# Designing an antibody against a helix-turn-helix regulator

The target is a helix-turn-helix transcriptional regulator from Actinomycetes, and the binder is an antibody Fv.

Target sequence: MKWNLRLVAAQRGIWRAIDLHRLLTERGMSVSTGKMSNLWSGTPNSLKLDELDIFCAVLDCRVDELLAPEPVTAARAGDSDAAGPELPRQEQ

Starting design: VH: DVQLVESGGGLVQPGGSRKLSCSASGFTISSSTMHWVRQAPEKGLEWVAYISRRFGLKYYADTVKGRFTISRDDPKNTLFLQMTSLRSEDTAMYYCVRLSYISPDDFTNFWGQGTTLTVSS VL: DIVMTQATSSVPVTPGESVSISCRSSKSFLDLLPPPFMYWFLQRPGQSPQLLIYRASDRASGVPDRFSGSGSGTAFTLTISRLEAEDVGVYYCMQESPETTTFGAGTKLELK

The predicted pose of the binder on its target:
């Protein structure tokens, strides 16, 4: 799952973490400076559904702008590795 | 039809004050990030300030910070630039500019015709 | 602050040729969070500027496909294929970032 917070914020003219932090706090999100830094610069391990509502309200965005699914790899326990580098997935 | 009409320019003495206006029509001004951009005579473009869509976050060029204030009046659909402590180097054509995403894949731009400010004794 | 440098101030051109205009940034866009946005504008004589390219390579609405933008990091290029007489004017690059928004000094295209 890709976390697109900085891009979505920049598209709304919000370029700095301190500005987004203030807007989120005004809409009822209780966020420490440390948690805000992780949300802005990193990828959170988890998000609460009510926090996602506040993000979407502040950023005037859909959830799918903030969270983009990443392709699930086919590699699992027991996979065989037949060769070196391979072109992007082959159908069939 | 989108229109942006700047007004309020003219001649001002150094140290003086002036408020520029930009009347918007054809869109709601708070739905877009709005900018002021200036161009001194025979010179290039210089970004001055913007105000973000919706919540109105304000950002300024270092050359004007502390002297200029960008604002908007949403009921009147009007953007402003309040200028104080004016200097001769502030002499320029001032453009009101819409430069904004309106959706992730939709981007809009429109420039007014500009209003001329002359700072001279 | 990020300085945008357009090293060439004037380029004499002939209709029908292909022309490239360069813009370099003082900081790599790949090293900044969020990455800056990159724009190209054209100002024809006596007119307000108009947007040609946003996000380095995306054409604005109504802009002919003979205009194309490319580049990343520190080096950006606007290419005009099959140049027309109406394409003369001053071309500006611009970046938008957390600290500030800055224009290049401009590159003038003028008929030979």
């Amino acid at each position: 799952m890709k976390w697109n917070l900085r891009l979505v914020a920049a598209q709304r003219g919000i370029w700095r973490a301190i500005d987004l932090h203030r807007l989120l706090t005004e809409r009822g999100m209780s966020v420490s400076t440390g948690k805000m830094s992780n949300l802005w610069s990193g990828t959170p391990n988890s998000l609460k559904l009510d926090e996602l509502d506040i993000f979407c309200a502040v950023l005037d965005c859909r959830v799918d702008e903030l969270l983009a699914p990443e392709p699930v790899t086919a590699a699992r326990a027991g996979d065989s590795d037949a060769a070196g580098p391979e072109l992007p997935r082959q159908e069939q | 039809d989108v229109q942006l009409v700047e007004s309020g320019g003219g001649l001002v003495q150094p140290g003086g004050s002036r408020k520029l206006s930009c009347s918007a029509s054809g869109f709601t001004i708070s739905s877009s990030t709005m900018h002021w951009v200036r161009q001194a005579p025979e010179k290039g473009l210089e970004w001055v300030a913007y105000i973000s869509r919706r919540f109105g976050l304000k950002y300024y060029a270092d050359t004007v910070k502390g002297r200029f204030t960008i604002s908007r009046d949403d009921p009147k659909n009007t953007l402003f630039l309040q200028m104080t402590s004016l200097r001769s180097e502030d002499t320029a054509m001032y453009y009101c500019v819409r430069l904004s995403y309106i959706s992730p894949d939709d981007f809009t731009n429109f420039w007014g015709q500009g209003t001329t400010l002359t700072v001279s004794s | 602050d990020i300085v945008m440098t357009q090293a060439t101030s004037s380029v004499p051109v002939t209709p029908g040729e292909s022309v490239s205009i360069s813009c370099r940034s003082s900081k790599s866009f790949l090293d900044l969070l969020p990455p800056p946005f990159m724009y190209w504008f054209l100002q024809r004589p006596g007119q307000s500027p108009q947007l040609l390219i946003y996000r380095a390579s995306d054409r604005a609405s109504g802009v002919p496909d003979r205009f194309s933008g490319s580049g990343s990091g520190t080096a950006f290029t606007l290419t005009i294929s099959r140049l027309e007489a109406e394409d003369v004017g001053v071309y500006y690059c611009m970046q938008e970032s957390p600290e500030t928004t800055t224009f290049g000094a401009g590159t003038k295209l003028e008929l030979k």

The site includes the target's G13–R16 loop, D60 in another loop, and helical residues such as R6, L7, Q11, R12, L23 and V58. Binder residues carry H: for the heavy chain or L: for the light, while target residues have no prefix. Numbering is sequential along each chain.

All structures and outcomes here come from computation, and none was measured in a laboratory. Each round mutates the working design, the best so far.

## Round 1

L:P34 rests against R6 and W15. What does L:P34Y do?

Prediction: The mutation is predicted to be harmless, and the working design stays. Tyrosine finds no steady contact, suggesting that the proline's packing is dispensable here.

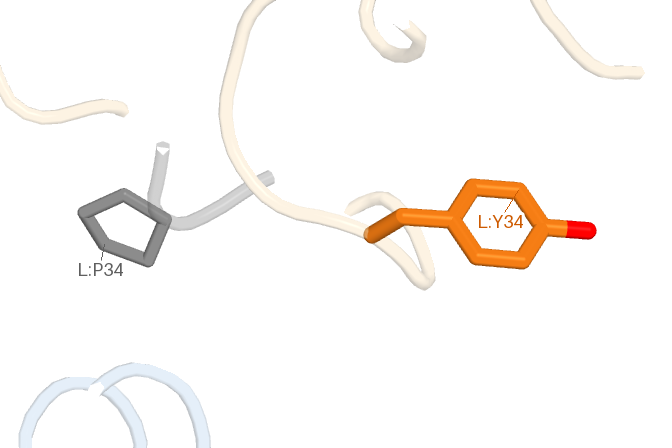
L:P34Y, with the old binder laid onto the new pose: old side chain gray, new orange, and target residues (blue elsewhere) too distant to draw. In every panel, a dashed line is a polar contact in that particular model; the text counts only contacts that most of the models share.

## Round 2

H:R53 forms a salt bridge with D60 but lies against the similarly charged R12, and L:S97 grazes W15. How does H:R53K + L:S97T fare?

Prediction: Predicted affinity holds level, and the pair is not kept. Lysine contacts R12 without the bridge or the close charge pairing, so loss and relief may cancel. Threonine still only grazes W15.

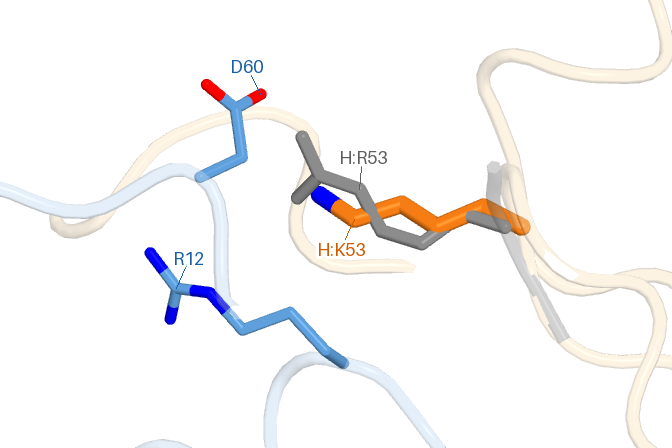
H:R53K beside target R12 and D60.

## Round 3

H:T33 lightly brushes R12 and G13, while H:R53 meets R12 and D60. What follows from H:T33V + H:R53K?

Prediction: This is a better predicted binder and becomes the working design. Both new residues pack against R12, and the lysine's backbone hydrogen-bonds to that of R12. Valine may suit the nonpolar stretch of arginine's side chain, though neither mutation is tested alone.

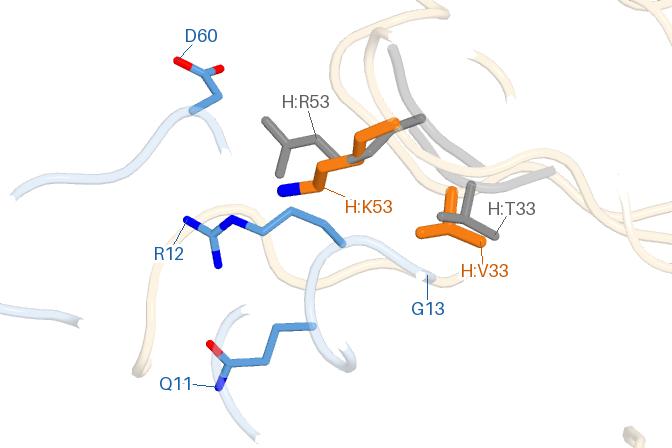
H:T33V + H:R53K with target Q11, R12, G13 and D60.

## Round 4

L:S97 has only a glancing contact with W15. Does L:S97A matter?

Prediction: Predicted affinity falls, so serine stays. Alanine brushes W15 too, but L:P34 loses W15 and W40. The serine hydroxyl may help organize the light-chain loops.

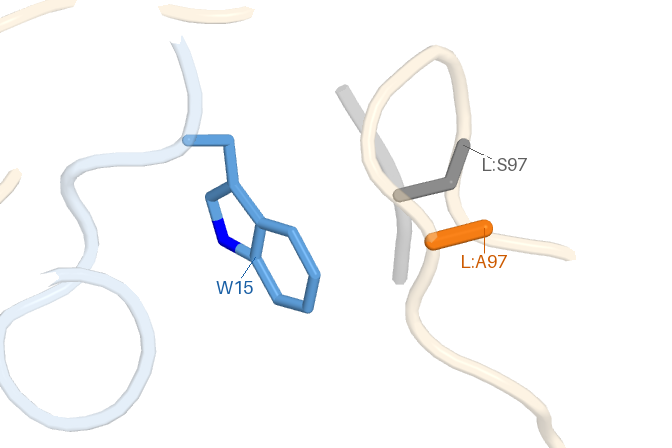
L:S97A next to target W15.

## Round 5

H:Y50 lies on G13 and hydrogen-bonds to its backbone, while L:F37 covers L7, A10, Q11 and W15. What is the effect of H:Y50N + L:F37V?

Prediction: The pair is predicted to diminish binding greatly and is dropped. The pose shifts, asparagine hardly reaches W15, and valine has no stable partner. The smaller side chains probably cannot fill the space of two rings, but their shares of the loss are unknown.

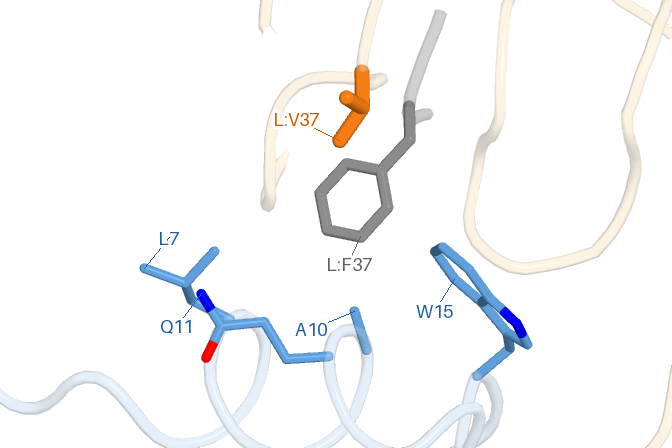
L:F37V with target L7, A10, Q11 and W15.

## Round 6

L:S97 sits at the edge of W15. What happens with L:S97H?

Prediction: The variant is inferior by the score and is set aside. Histidine scarcely touches W15, and L:P34 loses W40, although H:Y50 and H:Y59 gain contacts with W15. A ring may fit this position less well than a small hydroxyl side chain.

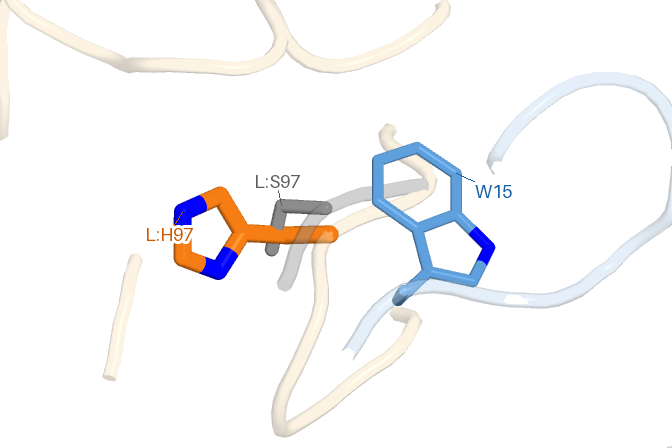
L:S97H near target W15, with the old binder laid onto the new pose.

## Round 7

H:K53 engages R12; H:F55 lies against L23, R27 and V58; H:P104 meets E65; and L:L33 meets R6. How does H:K53R + H:F55G + H:P104I + L:L33N compare?

Prediction: It is a poorer predicted binder and is not kept. Arginine regains the D60 salt bridge, isoleucine reaches N4 and L7, and asparagine hydrogen-bonds to R6. However, glycine gives up nearly all the ring's packing, and H:Y50 leaves G13. These losses plausibly outweigh the gains.

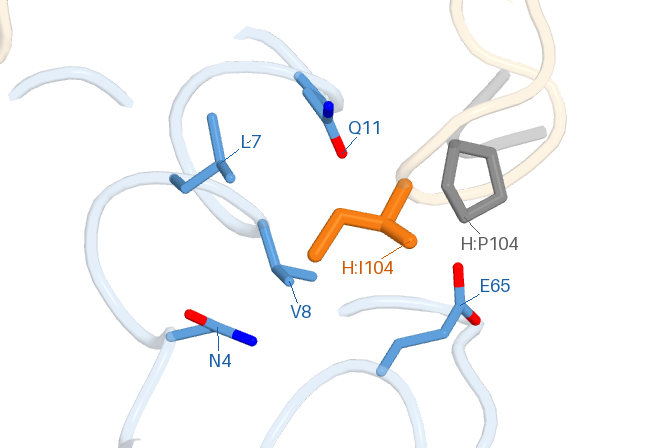
H:P104I among target N4, L7, V8, Q11 and E65.

## Round 8

H:R54 forms a salt bridge with D60 and hydrogen-bonds to the A57 backbone, close to positive R27. H:I102 has no steady contact. What comes of H:R54L + H:I102P?

Prediction: The designs are about equal by the score, so the working design stands. Leucine skims A57, V58 and D60, and proline finds no partner. H:K53 takes over the salt bridge, which may compensate.

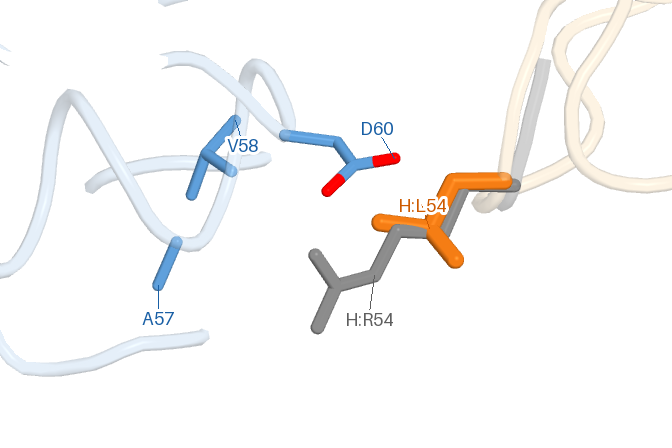
H:R54L beside target A57, V58 and D60.

## Round 9

H:Y50 contacts G13, H:Y101 contacts Q11, L:L33 contacts R6, and L:F37 spans L7, A10, Q11 and W15. What does H:Y50K + H:Y101S + L:L33W + L:F37Y do?

Prediction: Predicted affinity falls sharply, and the set is discarded. No reliable pose emerges, so contacts cannot explain the result. An added lysine may be unwelcome at this arginine-rich site, but it is only one of four changes.

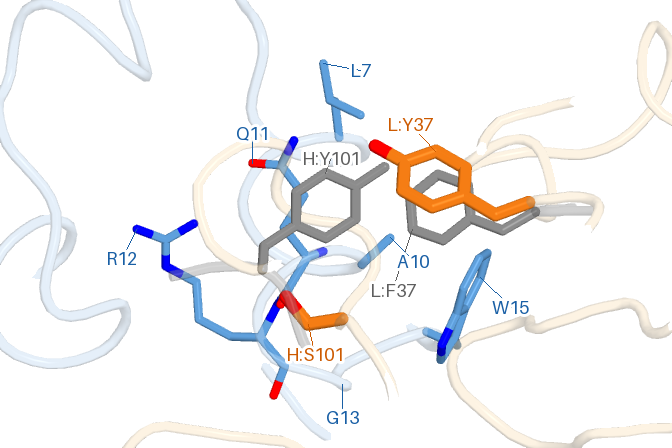
L:F37Y + H:Y101S laid onto the earlier pose, near target L7, A10, Q11 and W15.

## Round 10

L:S97 only just reaches W15. How does L:S97L fare?

Prediction: The mutation is predicted to be harmful and is dropped. Leucine adds no real packing, H:Y50 loses its hydrogen bond to G13, and L:P34 leaves R6 and W15. Alanine, histidine and leucine all lack the hydroxyl shared by serine and threonine, so that group may matter, although threonine appears only alongside another mutation.

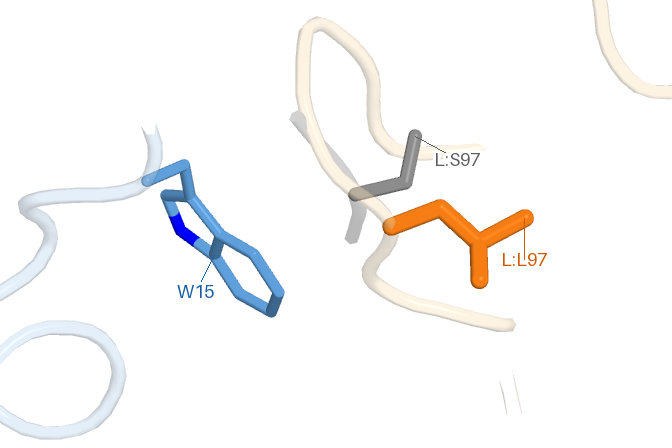
L:S97L next to target W15.

## Round 11

H:S52 sits against G13, and L:R55 brushes Q11. What follows from H:S52R + L:R55G?

Prediction: This is a far poorer predicted binder, and the working design stays. The complex cannot be placed with confidence. Arginine may be too bulky where serine approaches the target loop, though the glycine could also contribute.

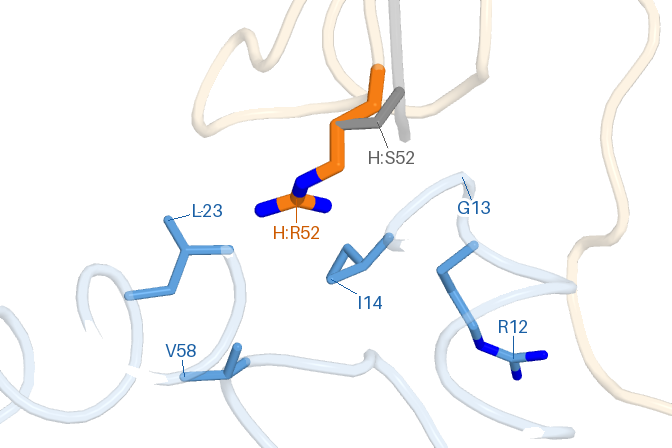
H:S52R with target R12, G13, I14, L23 and V58.

## Round 12

H:Y50 meets G13; H:F55 meets L23, R27 and V58; H:Y101 meets Q11; and L:E96 meets W15. What happens with H:Y50R + H:F55Y + H:Y101F + L:E96L?

Prediction: The combination is predicted to be very harmful and is rejected. Its pose is too uncertain to read contacts from. As in round 9, a positive residue replaces H:Y50, a possible but unisolated cause.

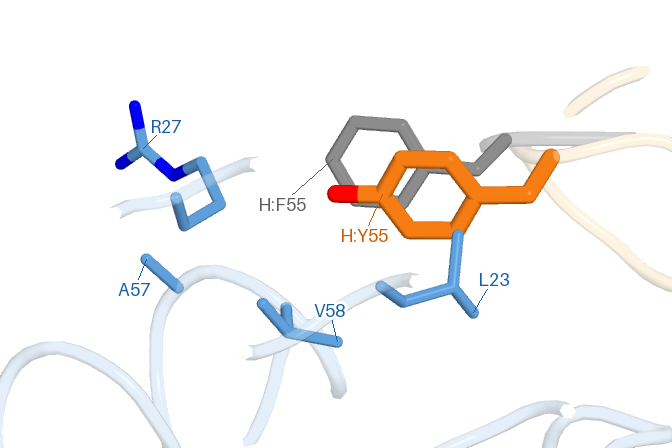
H:F55Y with target L23, R27, A57 and V58.

## Round 13

H:Y50 hydrogen-bonds to G13; L:P34 touches R6, W15 and W40; and L:E96 and L:P98 lie against W15. How does H:Y50P + L:P34F + L:E96D + L:P98L compare?

Prediction: Predicted affinity is about unchanged, and nothing is carried forward. Proline and aspartate pack against W15, the latter adding a backbone hydrogen bond. Phenylalanine meets R6 and L7, while leucine has no steady contact. H:Y59 now hydrogen-bonds to the G13 backbone, perhaps standing in for H:Y50.

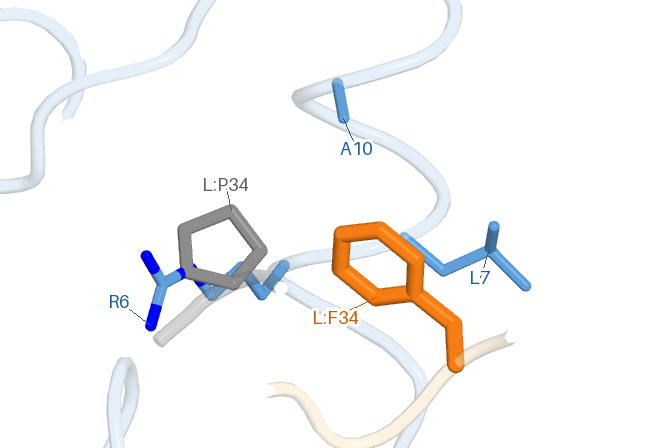
L:P34F near target R6, L7 and A10, with the old binder laid onto the new pose.

## Round 14

H:F55 rests on L23, R27 and V58. What is the effect of H:F55H?

Prediction: The mutation is predicted to boost binding and joins the working design. Histidine keeps the packing against L23 and V58, gives up R27, and hydrogen-bonds to the V58 backbone. Its likely advantage is a flat ring that also offers a polar nitrogen, which phenylalanine lacks.

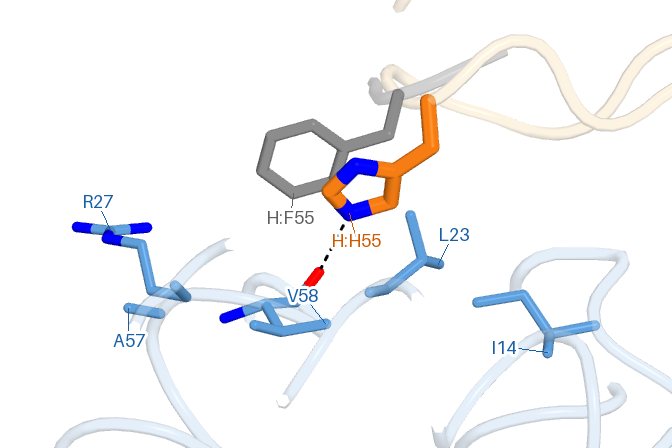
H:F55H among target I14, L23, R27, A57 and V58.

## Round 15

H:Y101 lies against Q11, whereas H:S100, L:L32 and L:E99 have no steady target contact. What comes of H:S100N + H:Y101W + L:L32F + L:E99D?

Prediction: Predicted affinity rises, and all four mutations are kept. Tryptophan stays on Q11, aspartate grazes R16, and the other two still lack partners. Hydrogen bonds appear from the H:P104 backbone to Q11 and from H:R54 to the A57 backbone. The larger ring or resettled loops could be responsible, but no single mutation can be credited.

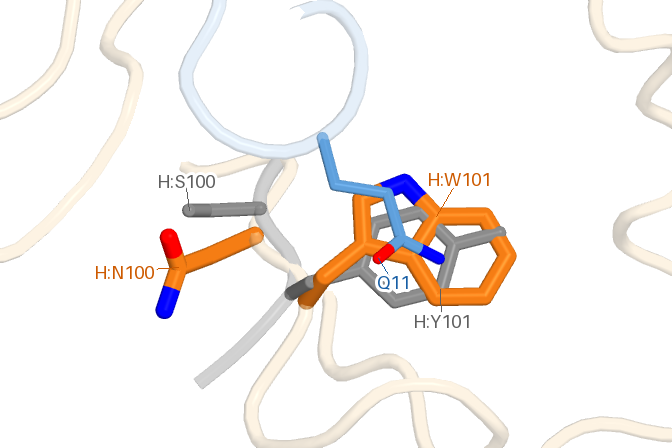
H:Y101W + H:S100N with target Q11.

## Round 16

H:R54 contacts A57 and D60, H:W101 rests on Q11, H:S103 brushes Q11, and L:E96 meets W15. What does H:R54Y + H:W101F + H:S103Y + L:E96L do?

Prediction: The variant is far inferior by the score and is dropped. Without a dependable pose, the cause is unclear. L:E96L also appears in round 12, while aspartate is tolerated in round 13, hinting that an acidic residue suits this position.

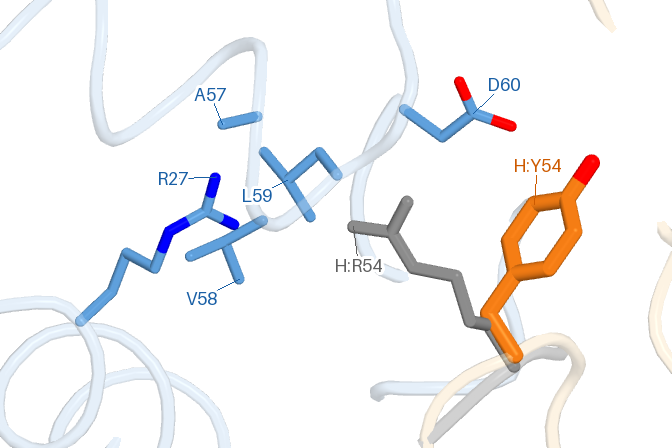
H:R54Y laid onto the earlier pose, near target R27, A57, V58, L59 and D60.

## The final design and what the target wants

The best design is that of round 15, a far better predicted binder than the start. It carries H:T33V + H:R53K + H:F55H + H:S100N + H:Y101W + L:L32F + L:E99D.

Final design: VH: DVQLVESGGGLVQPGGSRKLSCSASGFTISSSVMHWVRQAPEKGLEWVAYISKRHGLKYYADTVKGRFTISRDDPKNTLFLQMTSLRSEDTAMYYCVRLNWISPDDFTNFWGQGTTLTVSS VL: DIVMTQATSSVPVTPGESVSISCRSSKSFLDFLPPPFMYWFLQRPGQSPQLLIYRASDRASGVPDRFSGSGSGTAFTLTISRLEAEDVGVYYCMQESPDTTTFGAGTKLELK

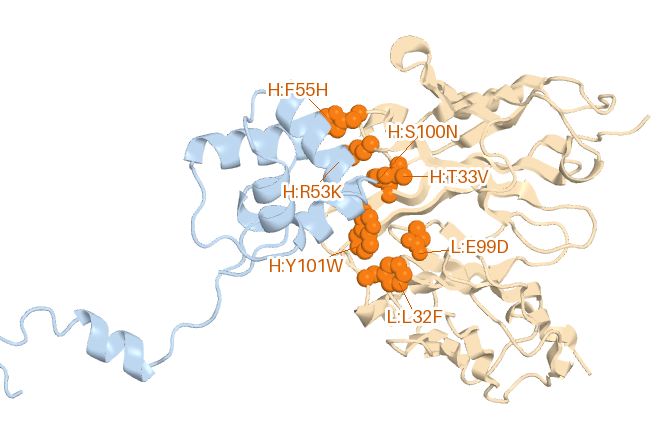
The final complex, with the target pale blue, the binder pale orange and side chains that differ from the start as orange spheres.

The predictions favor a heavy chain that combines close packing with hydrogen bonds to the target's backbone. Nonpolar H:V33 and long H:K53 lie against R12, small H:S52 and aromatic H:Y50 meet G13, and H:L57 and H:Y59 cover I14, R16 and D19. The clearest single lesson is H:H55, a polar ring that both packs and hydrogen-bonds at V58. A salt bridge to D60 appears optional, since the final design has none.

Across the rest of the site, the favored arrangement places aromatic H:W101 on Q11, H:P104 by Q11 and E65, and nonpolar L:F37 over L7, A10, Q11 and W15. L:L33 meets R6, while L:P34, L:P98 and acidic L:E96 gather around W15. L:S97 is best left small and hydroxyl-bearing, despite its slight contact.

On the less direct evidence of combined mutations, the predictions also favor avoiding long positive side chains in place of H:Y50 or H:S52, leucine in place of L:E96, and removal of the rings at H:H55 and L:F37.